# Editing an antibody against a bacterial cytoplasmic protein

The binder, an antibody Fv, covers a mostly helical surface of a bacterial cytoplasmic protein, where hydrophobic side chains lie among acidic and polar ones. All structures and binding outcomes here come from computation, and none has been measured.

Target sequence: MPNTADKQTSPQQELIDAINQIMPFGKYQGRRLLELPEPYLVWFHKEGFPNNKLGRQLALIYEVKLNGLEGMLKPLLKRKAPK

Starting antibody: VH: QVQLVQSGAEVKKPGSSVKVSCKASGYTSLFSAISWVRQAPGQGLEYLGYILPANGRTNYNEKFKGRVTITADKSTSTAYMELSSLRSEDTAVYYCARSLYILGKLTGGTVWGQGTMVTVSS VL: DVVMTQSPLSLPVTLGQPASISCRSSQSLVDSSGTTWLNWFQQRPGQSPRRLIYKASSRDSGVPDRFSGSGSGTDFTLKISRVEAEDVGVYYCMQNLQLPFTFGQGTKLEIK

A model of the two together, with the target as the first chain:
């Protein structure tokens, strides 16, 4: 199901936003999504990603990691890592 | 979960065309690609090309250039592969597979359709 | 095109014994970032292919740990530590470094 944000956000910007999004809760609260451990994302996938923007971002990061694309995306991380 | 369901088996005469559909259900993203792969009876796998449904861009294996057309309809979440000027050696099972396309890199297929048998005979 | 060559093409194995399948590429599958673009697929009789291994050695989700991949550059190996009856099928390596993606000829694994 598309939402209206997809019509205005380029795929490249959506990717940059997802990898830099800060995890707002849980064991790894405060980490950028690209920096979440793969086992945590696998667990999230089994339990179901939230049915919202964060959940779509987590699903994207899950796929990125399961396809070995993490390294090519690291240069797009913002200069300051979250604390 | 993403699932890919393909259209049913087809029997075609040489010189005709076939169009196979591949409907995606479940999660989709701007980074999805649909690849097409075929397998002649008793033979290995052969890559045909892909489409990026978000913008309609395609890439075709040169071996099939001019005979294969891959399209997508975003409103129905369906990709299509059309092969024209059919020959008996085009008899094969045709698979669609979903991949991730990011920054110029395309992954191997992680979800595959059930396959569509296309038989070309006189 | 990158040529992928598998050996053996037929591999009879006794249940519970290890199996090893070799795949060689006509050129290196390592990109400038050090990522290896080599996959292994399993195709059980009458079924669609299923990805087992990506990046030469990373197991896909839900793939049993008895499957392992190794290798670098142009020489790759898929190993099954103890073959089970459900492992019968054809195994393909595939490179996705450059288009068109190309597959090895396949290795048919059979139980003796």
């Amino acid at each position: 199901m598309p939402n209206t944000a997809d019509k205005q956000t380029s795929p490249q910007q959506e990717l940059i936003d997802a990898i830099n999004q800060i995890m707002p809760f849980g064991k790894y609260q405060g980490r950028r999504l690209l920096e979440l451990p793969e086992p945590y994302l696998v667990w999230f996938h089994k339990e179901g990603f939230p049915n919202n923007k964060l959940g779509r971002q987590l699903a994207l990061i899950y796929e990125v990691k399961l396809n070995g694309l993490e390294g090519m995306l690291k240069p797009l991380l913002k200069r300051k890592a979250p604390k | 979960q993403v699932q890919l369901v393909q259209s049913g088996a087809e029997v075609k005469k040489p010189g005709s065309s076939v169009k196979v559909s591949c409907k995606a259900s479940g999660y989709t993203s701007l980074f999805s690609a649909i690849s097409w792969v075929r397998q002649a009876p008793g033979q290995g796998l052969e890559y045909l090309g892909y489409i990026l449904p978000a913008n309609g861009r395609t890439n075709y294996n040169e071996k099939f250039k001019g005979r294969v057309t891959i399209t997508a309809d975003k409103s129905t979440s369906t990709a299509y592969m059309e092969l024209s000027s059919l020959r008996s050696e085009d008899t094969a099972v045709y698979y669609c597979a979903r991949s991730l396309y990011i920054l110029g890199k395309l992954t191997g297929g992680t979800v595959w359709g059930q396959g569509t048998m296309v038989t070309v005979s006189s | 095109d990158v040529v992928m060559t598998q050996s053996p093409l037929s591999l009879p194995v006794t249940l519970g014994q290890p199996a090893s399948i070799s795949c060689r590429s006509s050129q290196s599958l390592v990109d400038s970032s050090g990522t290896t673009w080599l996959n292994w697929f399993q195709q059980r009789p009458g079924q669609s292919p299923r990805r087992l291994i990506y990046k030469a050695s990373s197991r896909d989700s839900g793939v049993p740990d008895r499957f392992s991949g190794s290798g670098s550059g142009t020489d790759f190996t898929l190993k099954i530590s103890r073959v089970e009856a459900e492992d019968v099928g054809v195994y393909y390596c595939m490179q996705n470094l450059q288009l068109p993606f190309t597959f090895g000829q396949g290795t048919k694994l059979e139980i003796k």

H: and L: mark the antibody's heavy and light chains, each numbered sequentially. Residues without a prefix belong to the target.

1. What follows from changing H:leucine 30 to arginine in CDR-H1 and L:aspartate 60 to serine in CDR-L2? The leucine grazes Pro11 and Glu14, the aspartate Leu66. Result: The pair is predicted to boost binding and becomes the running best. H:Arg30 packs against Pro11 and Glu14, forms a salt bridge with Glu14 and hydrogen-bonds to the Thr9 backbone. L:Ser60 makes no lasting contact, so charge pairing is the likelier cause, though neither edit is isolated.

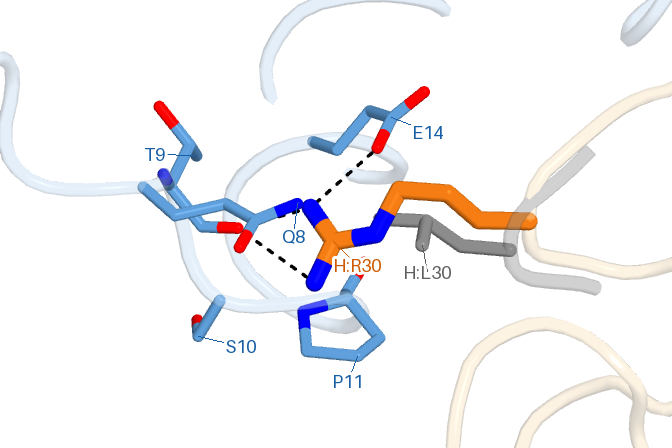
H:leucine 30 to arginine near Thr9, Pro11 and Glu14, with the old side chain gray, the new orange and target residues blue. Only one of the repeated predictions is pictured each time, with dashes for its possible hydrogen bonds; only those that persist from model to model count as bonds in the text.

2. How about H:arginine 30 to histidine, with H:glycine 108 to glutamine in CDR-H3? The arginine bonds to Thr9 and Glu14; the glycine brushes Asn67. Result: Predicted binding holds about level, and the running best stays. H:His30 touches Pro11 and hydrogen-bonds to Glu14, which may substitute for the salt bridge. H:Gln108 remains marginal.

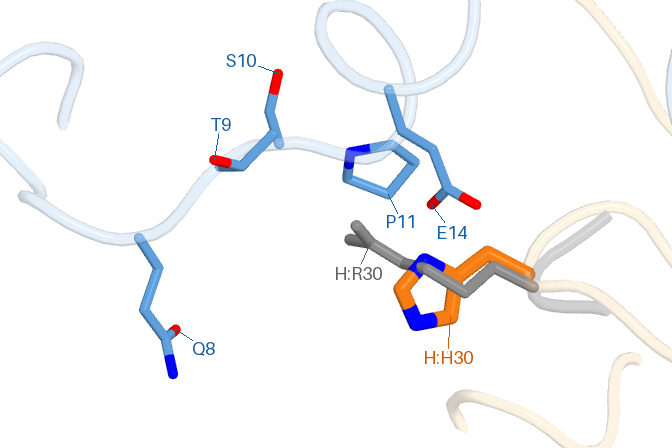
H:arginine 30 to histidine beside Pro11 and Glu14.

3. What if we change H:serine 29 to leucine, H:leucine 103 to serine and L:serine 61 to valine? H:Leu103, in CDR-H3, rests on Leu15, Met72 and Leu73; the serines skim Glu63 and Leu66, respectively. Result: This mutant is predicted to diminish binding. L:Val61 packs against Leu66, but H:Ser103 scarcely reaches the hydrophobic patch, probably the greater effect.

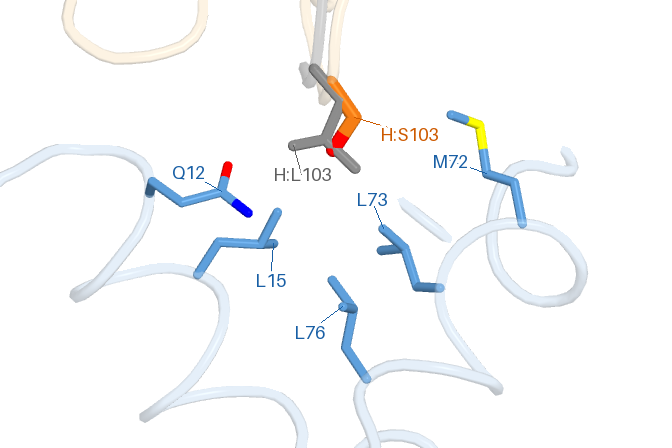
H:leucine 103 to serine near Leu15, Met72 and Leu73.

4. How does CDR-H1 respond to H:tyrosine 27 to tryptophan and H:phenylalanine 31 to methionine? The tyrosine meets Ala59 and Glu63, the phenylalanine Pro11, Glu14, Leu15 and Leu60. Result: Diminished binding is predicted. H:Trp27 trades Glu63 for Arg56, and H:Met31 loses Pro11, suggesting that one or both original rings fit better.

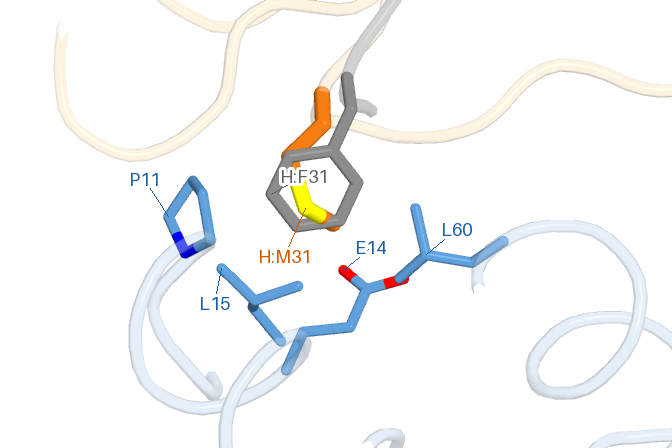
H:phenylalanine 31 to methionine among Pro11, Glu14, Leu15 and Leu60.

5. What about H:arginine 30 to serine, H:phenylalanine 31 to tyrosine and H:lysine 105 to leucine? The first two share Pro11 and Glu14; the CDR-H3 lysine grazes Met72. Result: Together they are predicted to diminish binding. H:Tyr31 hydrogen-bonds to the Pro11 and Leu15 backbones and H:Leu105 settles against Met72, but these gains apparently fail to offset losses that include the salt bridge.

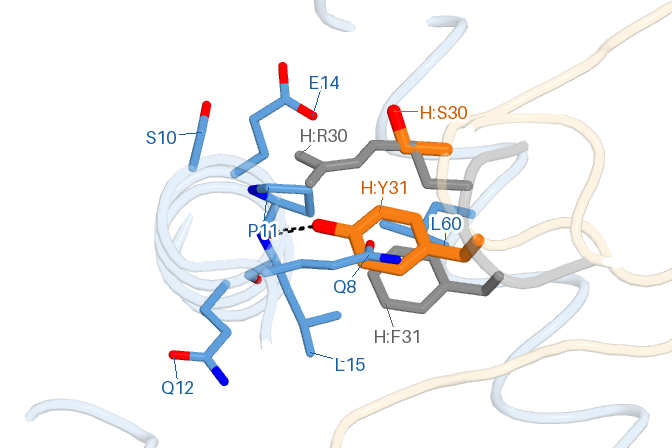
H:phenylalanine 31 to tyrosine and H:arginine 30 to serine near Pro11, Glu14 and Leu15.

6. What happens with H:arginine 30 to leucine, H:phenylalanine 31 to asparagine and L:serine 60 to aspartate? The arginine pairs with Glu14, the ring covers Leu15 and Leu60, and the serine has no stable partner. Result: Modelled binding diminishes. H:Asn31 hydrogen-bonds to Glu14 and the Pro11 backbone but leaves both target leucines. Losing that nonpolar cover along with the salt bridge is a plausible cause.

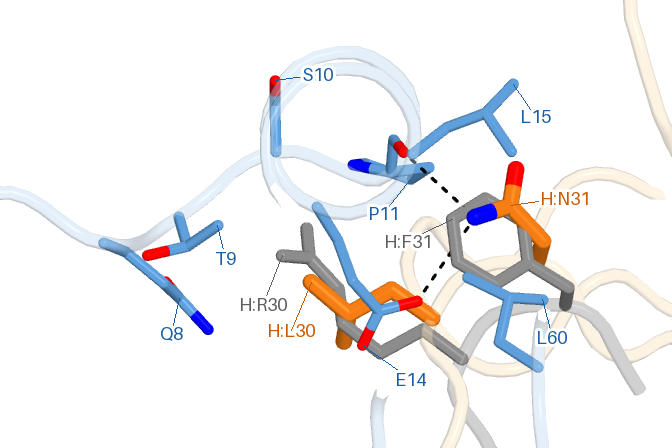
H:arginine 30 to leucine and H:phenylalanine 31 to asparagine near Pro11, Glu14 and Leu60.

7. What would you expect from H:arginine 30 to tyrosine, H:phenylalanine 31 to leucine and H:isoleucine 102 to threonine? The first two contact Pro11 and Glu14, while the CDR-H3 isoleucine spans Leu15 and Leu69. Result: The combination is predicted to diminish binding sharply. Both edited CDR-H1 positions lose Pro11, the salt bridge disappears, and H:Thr102 misses Leu69. Loosening two loops at once may explain the size of the drop.

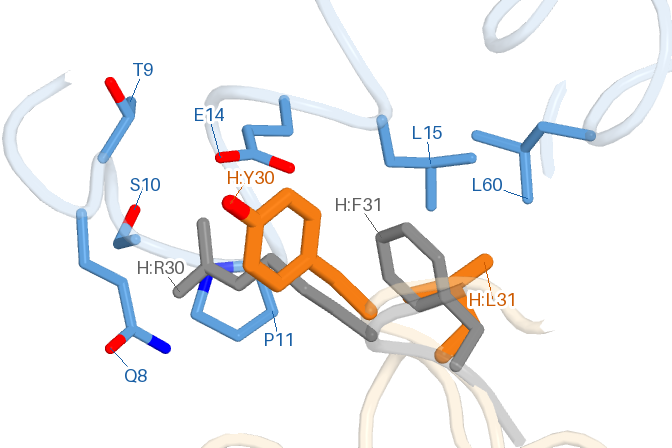
H:arginine 30 to tyrosine and H:phenylalanine 31 to leucine beside Pro11, Glu14 and Leu15.

8. What does added bulk do, through H:leucine 103 to tryptophan and H:glycine 108 to phenylalanine? The leucine lies against Leu15, Met72 and Leu73; the glycine skims Asn67. Result: Predicted binding is essentially unchanged, and neither edit is kept. H:Trp103 retains those partners and adds Leu76, so the patch seems to have room. Losses elsewhere, including the L:Arg51 hydrogen bond to Asn67, may cancel any gain.

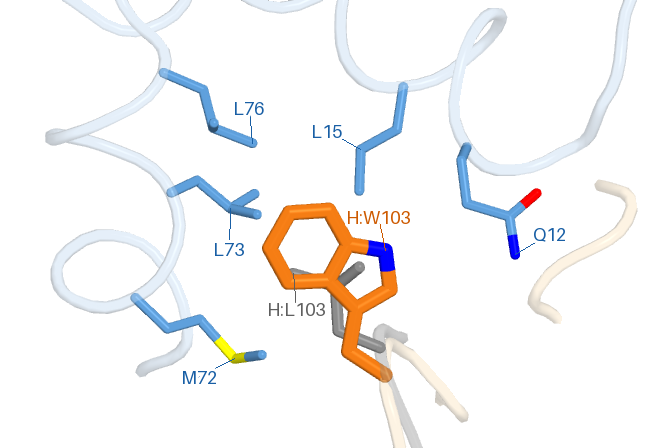
H:leucine 103 to tryptophan near Leu15, Met72, Leu73 and Leu76.

9. Where do H:lysine 105 to arginine, H:threonine 110 to tyrosine and L:serine 58 to asparagine lead? In CDR-H3, the lysine brushes Met72 and the threonine Asn67; the CDR-L2 serine makes no persistent contact. Result: This mutant is predicted to boost binding greatly and becomes the running best. H:Tyr110 hydrogen-bonds to Glu63 and lies against Glu63 and Asn67, H:Arg105 packs against Met72, and L:Asn58 stays unengaged. The longer heavy-chain side chains probably reach underused surface, though their shares are unresolved.

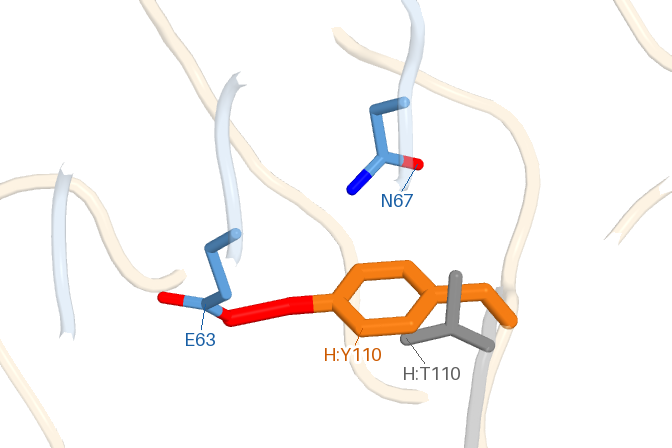
H:threonine 110 to tyrosine beside Glu63 and Asn67.

10. How does CDR-H3 take H:leucine 100 to phenylalanine and H:threonine 107 to isoleucine? The leucine contacts Glu63, Val64 and Leu69, the threonine Asn67 and Leu69. Result: The edits are predicted to diminish binding. H:Phe100 adds Leu60, but H:Ile107 and H:Ile102 lose Leu69, and H:Arg105 loses Met72. Extra bulk may displace the loop.

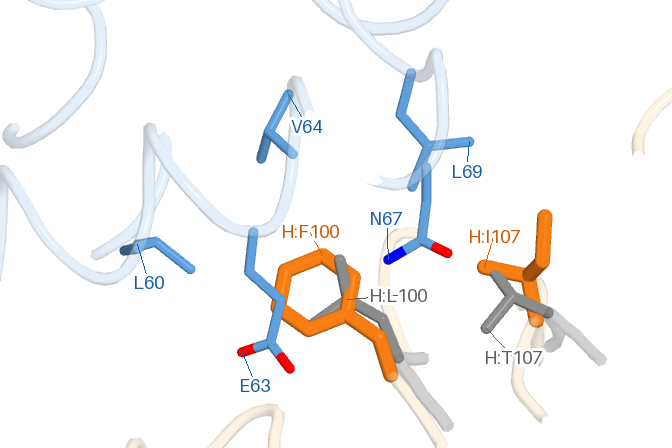
H:leucine 100 to phenylalanine and H:threonine 107 to isoleucine near Val64, Asn67 and Leu69.

11. What comes of H:arginine 30 to serine, H:arginine 105 to methionine and H:tyrosine 110 to threonine? Their partners include Glu14, Met72 and Glu63, respectively. Result: Computed binding diminishes steeply. H:Met105 keeps Met72, whereas H:Ser30 offers Glu14 only a hydrogen bond and H:Thr110 merely grazes Asn67. Reduced contact with the two glutamates is the likely cost.

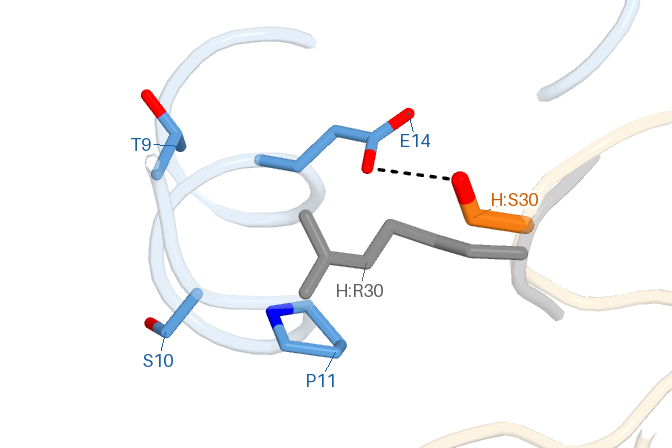
H:arginine 30 to serine near Thr9, Pro11 and Glu14.

12. And H:arginine 30 to valine, H:serine 32 to tyrosine and H:leucine 103 to asparagine? The arginine pairs with Glu14, the CDR-H1 serine skims Glu63, and the leucine covers Leu15, Met72 and Leu73. Result: These are predicted to diminish binding. H:Val30 and H:Asn103 make only glancing contact, and H:Tyr32 finds no steady partner. Lost charge pairing and hydrophobic packing could both contribute.

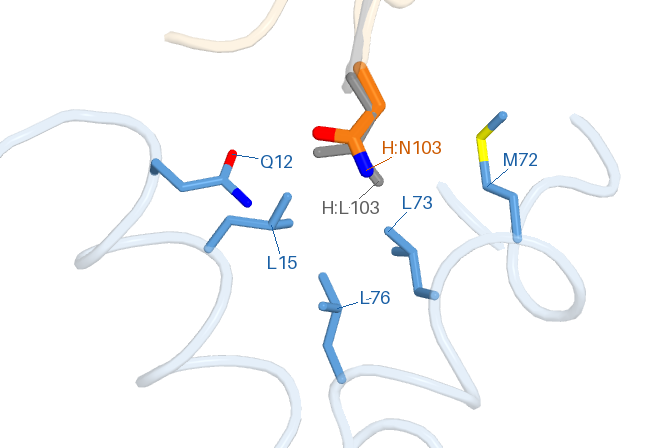
H:leucine 103 to asparagine near Gln12, Leu15 and Leu73.

13. What if only H:arginine 30 to serine and H:tyrosine 110 to threonine are made? The old residues bond to Glu14 and Glu63, respectively. Result: Greatly diminished binding is predicted. H:Ser30 touches just Pro11, and H:Thr110 hardly reaches Asn67. Since H:Arg105 remains, it evidently cannot compensate for this pair.

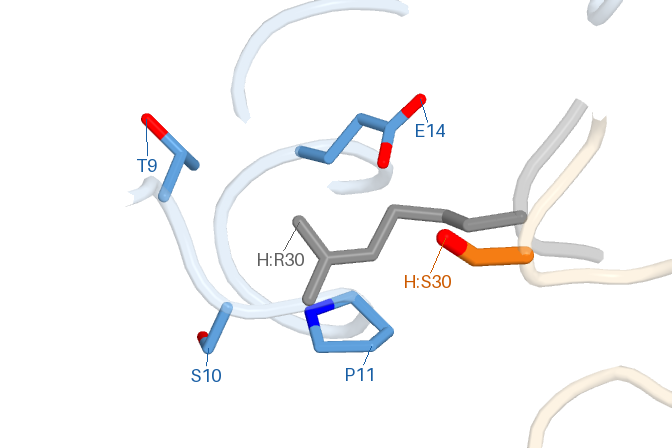
H:arginine 30 to serine beside Pro11 and Glu14.

14. How do H:isoleucine 102 to tryptophan and, in CDR-L1, L:tryptophan 37 to phenylalanine fare? Both old residues touch Leu69, and the isoleucine also meets Leu15. Result: The pair is predicted to diminish binding severely. The mutant cannot be placed reliably on the target, so contacts offer no explanation.

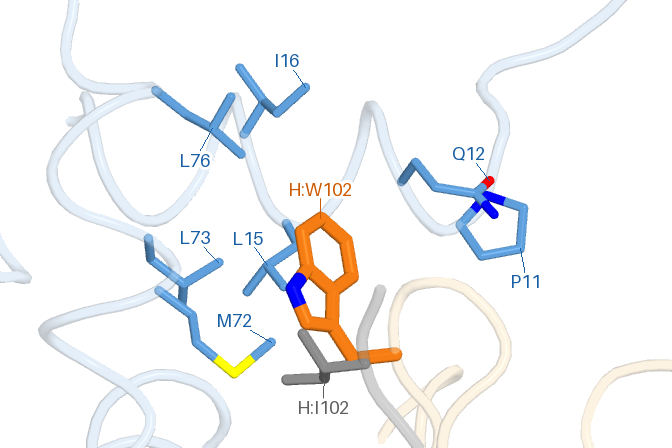
H:isoleucine 102 to tryptophan with Leu15, Met72 and Leu73.

15. What is the effect of H:tyrosine 27 to leucine, H:serine 32 to tyrosine and L:lysine 55 to threonine? The tyrosine rests on Ala59 and Glu63, the serine brushes Glu63, and the CDR-L2 lysine hydrogen-bonds to the Gly68 backbone. Result: Predicted binding diminishes. H:Leu27 exchanges Glu63 for Phe49, while H:Tyr32 and L:Thr55 lack stable contacts. These losses seem to outweigh new contacts from H:Ser29 to Leu60 and Glu63.

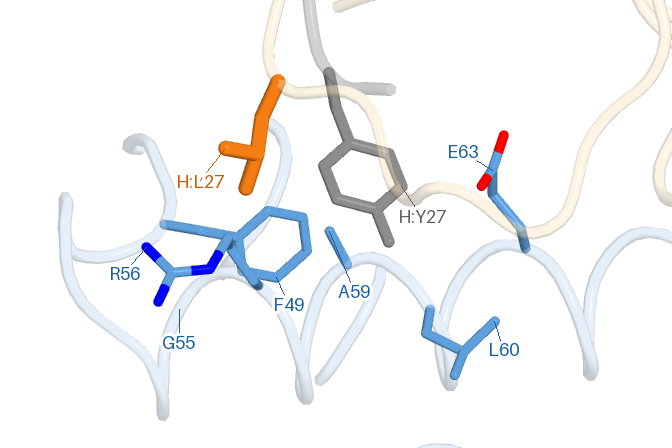
H:tyrosine 27 to leucine near Phe49, Ala59 and Glu63.

The best design overall is mutant 9, which carries H:Arg30 and L:Ser60 from mutant 1 and adds H:Arg105, H:Tyr110 and L:Asn58. It is predicted to bind far better than the starting antibody, with moderate confidence in the modelled interface.

Final antibody: VH: QVQLVQSGAEVKKPGSSVKVSCKASGYTSRFSAISWVRQAPGQGLEYLGYILPANGRTNYNEKFKGRVTITADKSTSTAYMELSSLRSEDTAVYYCARSLYILGRLTGGYVWGQGTMVTVSS VL: DVVMTQSPLSLPVTLGQPASISCRSSQSLVDSSGTTWLNWFQQRPGQSPRRLIYKASNRSSGVPDRFSGSGSGTDFTLKISRVEAEDVGVYYCMQNLQLPFTFGQGTKLEIK

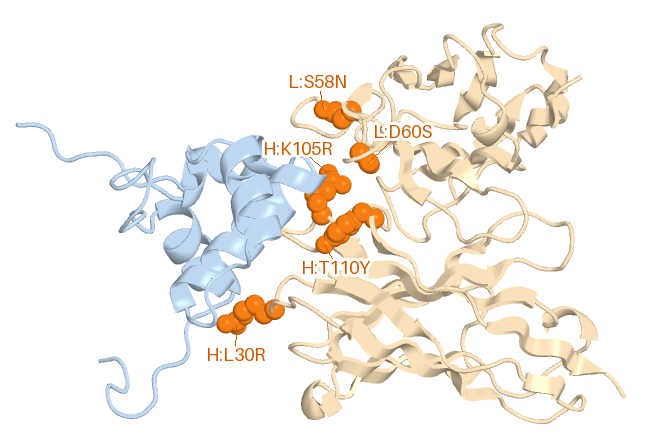
The final complex, with the target pale blue, the binder pale orange and side chains that differ from the start as orange spheres.

So what does this target want? The predictions favor partners for its two glutamates: H:Arg30 for Glu14, with histidine a possible alternative, and H:Tyr110 for Glu63, alongside the unedited H:Arg98 salt bridge. They also favor hydrophobic cover of Leu15, Leu60, Val64, Leu69, Met72 and Leu73 by H:Phe31, H:Leu100, H:Ile102 and H:Leu103, the last apparently accepting tryptophan. The long H:Arg105 side chain rests on Met72, while L:Arg51 and L:Lys55 supply hydrogen bonds from Leu66 to Gly68.

The predictions disfavor small polar replacements for H:Ile102 or H:Leu103, extra bulk in place of H:Leu100 or H:Ile102, replacing H:Tyr27 or H:Phe31, and giving up H:Arg30 and H:Tyr110 together. Because every mutant combines edits, each single-position preference remains an inference.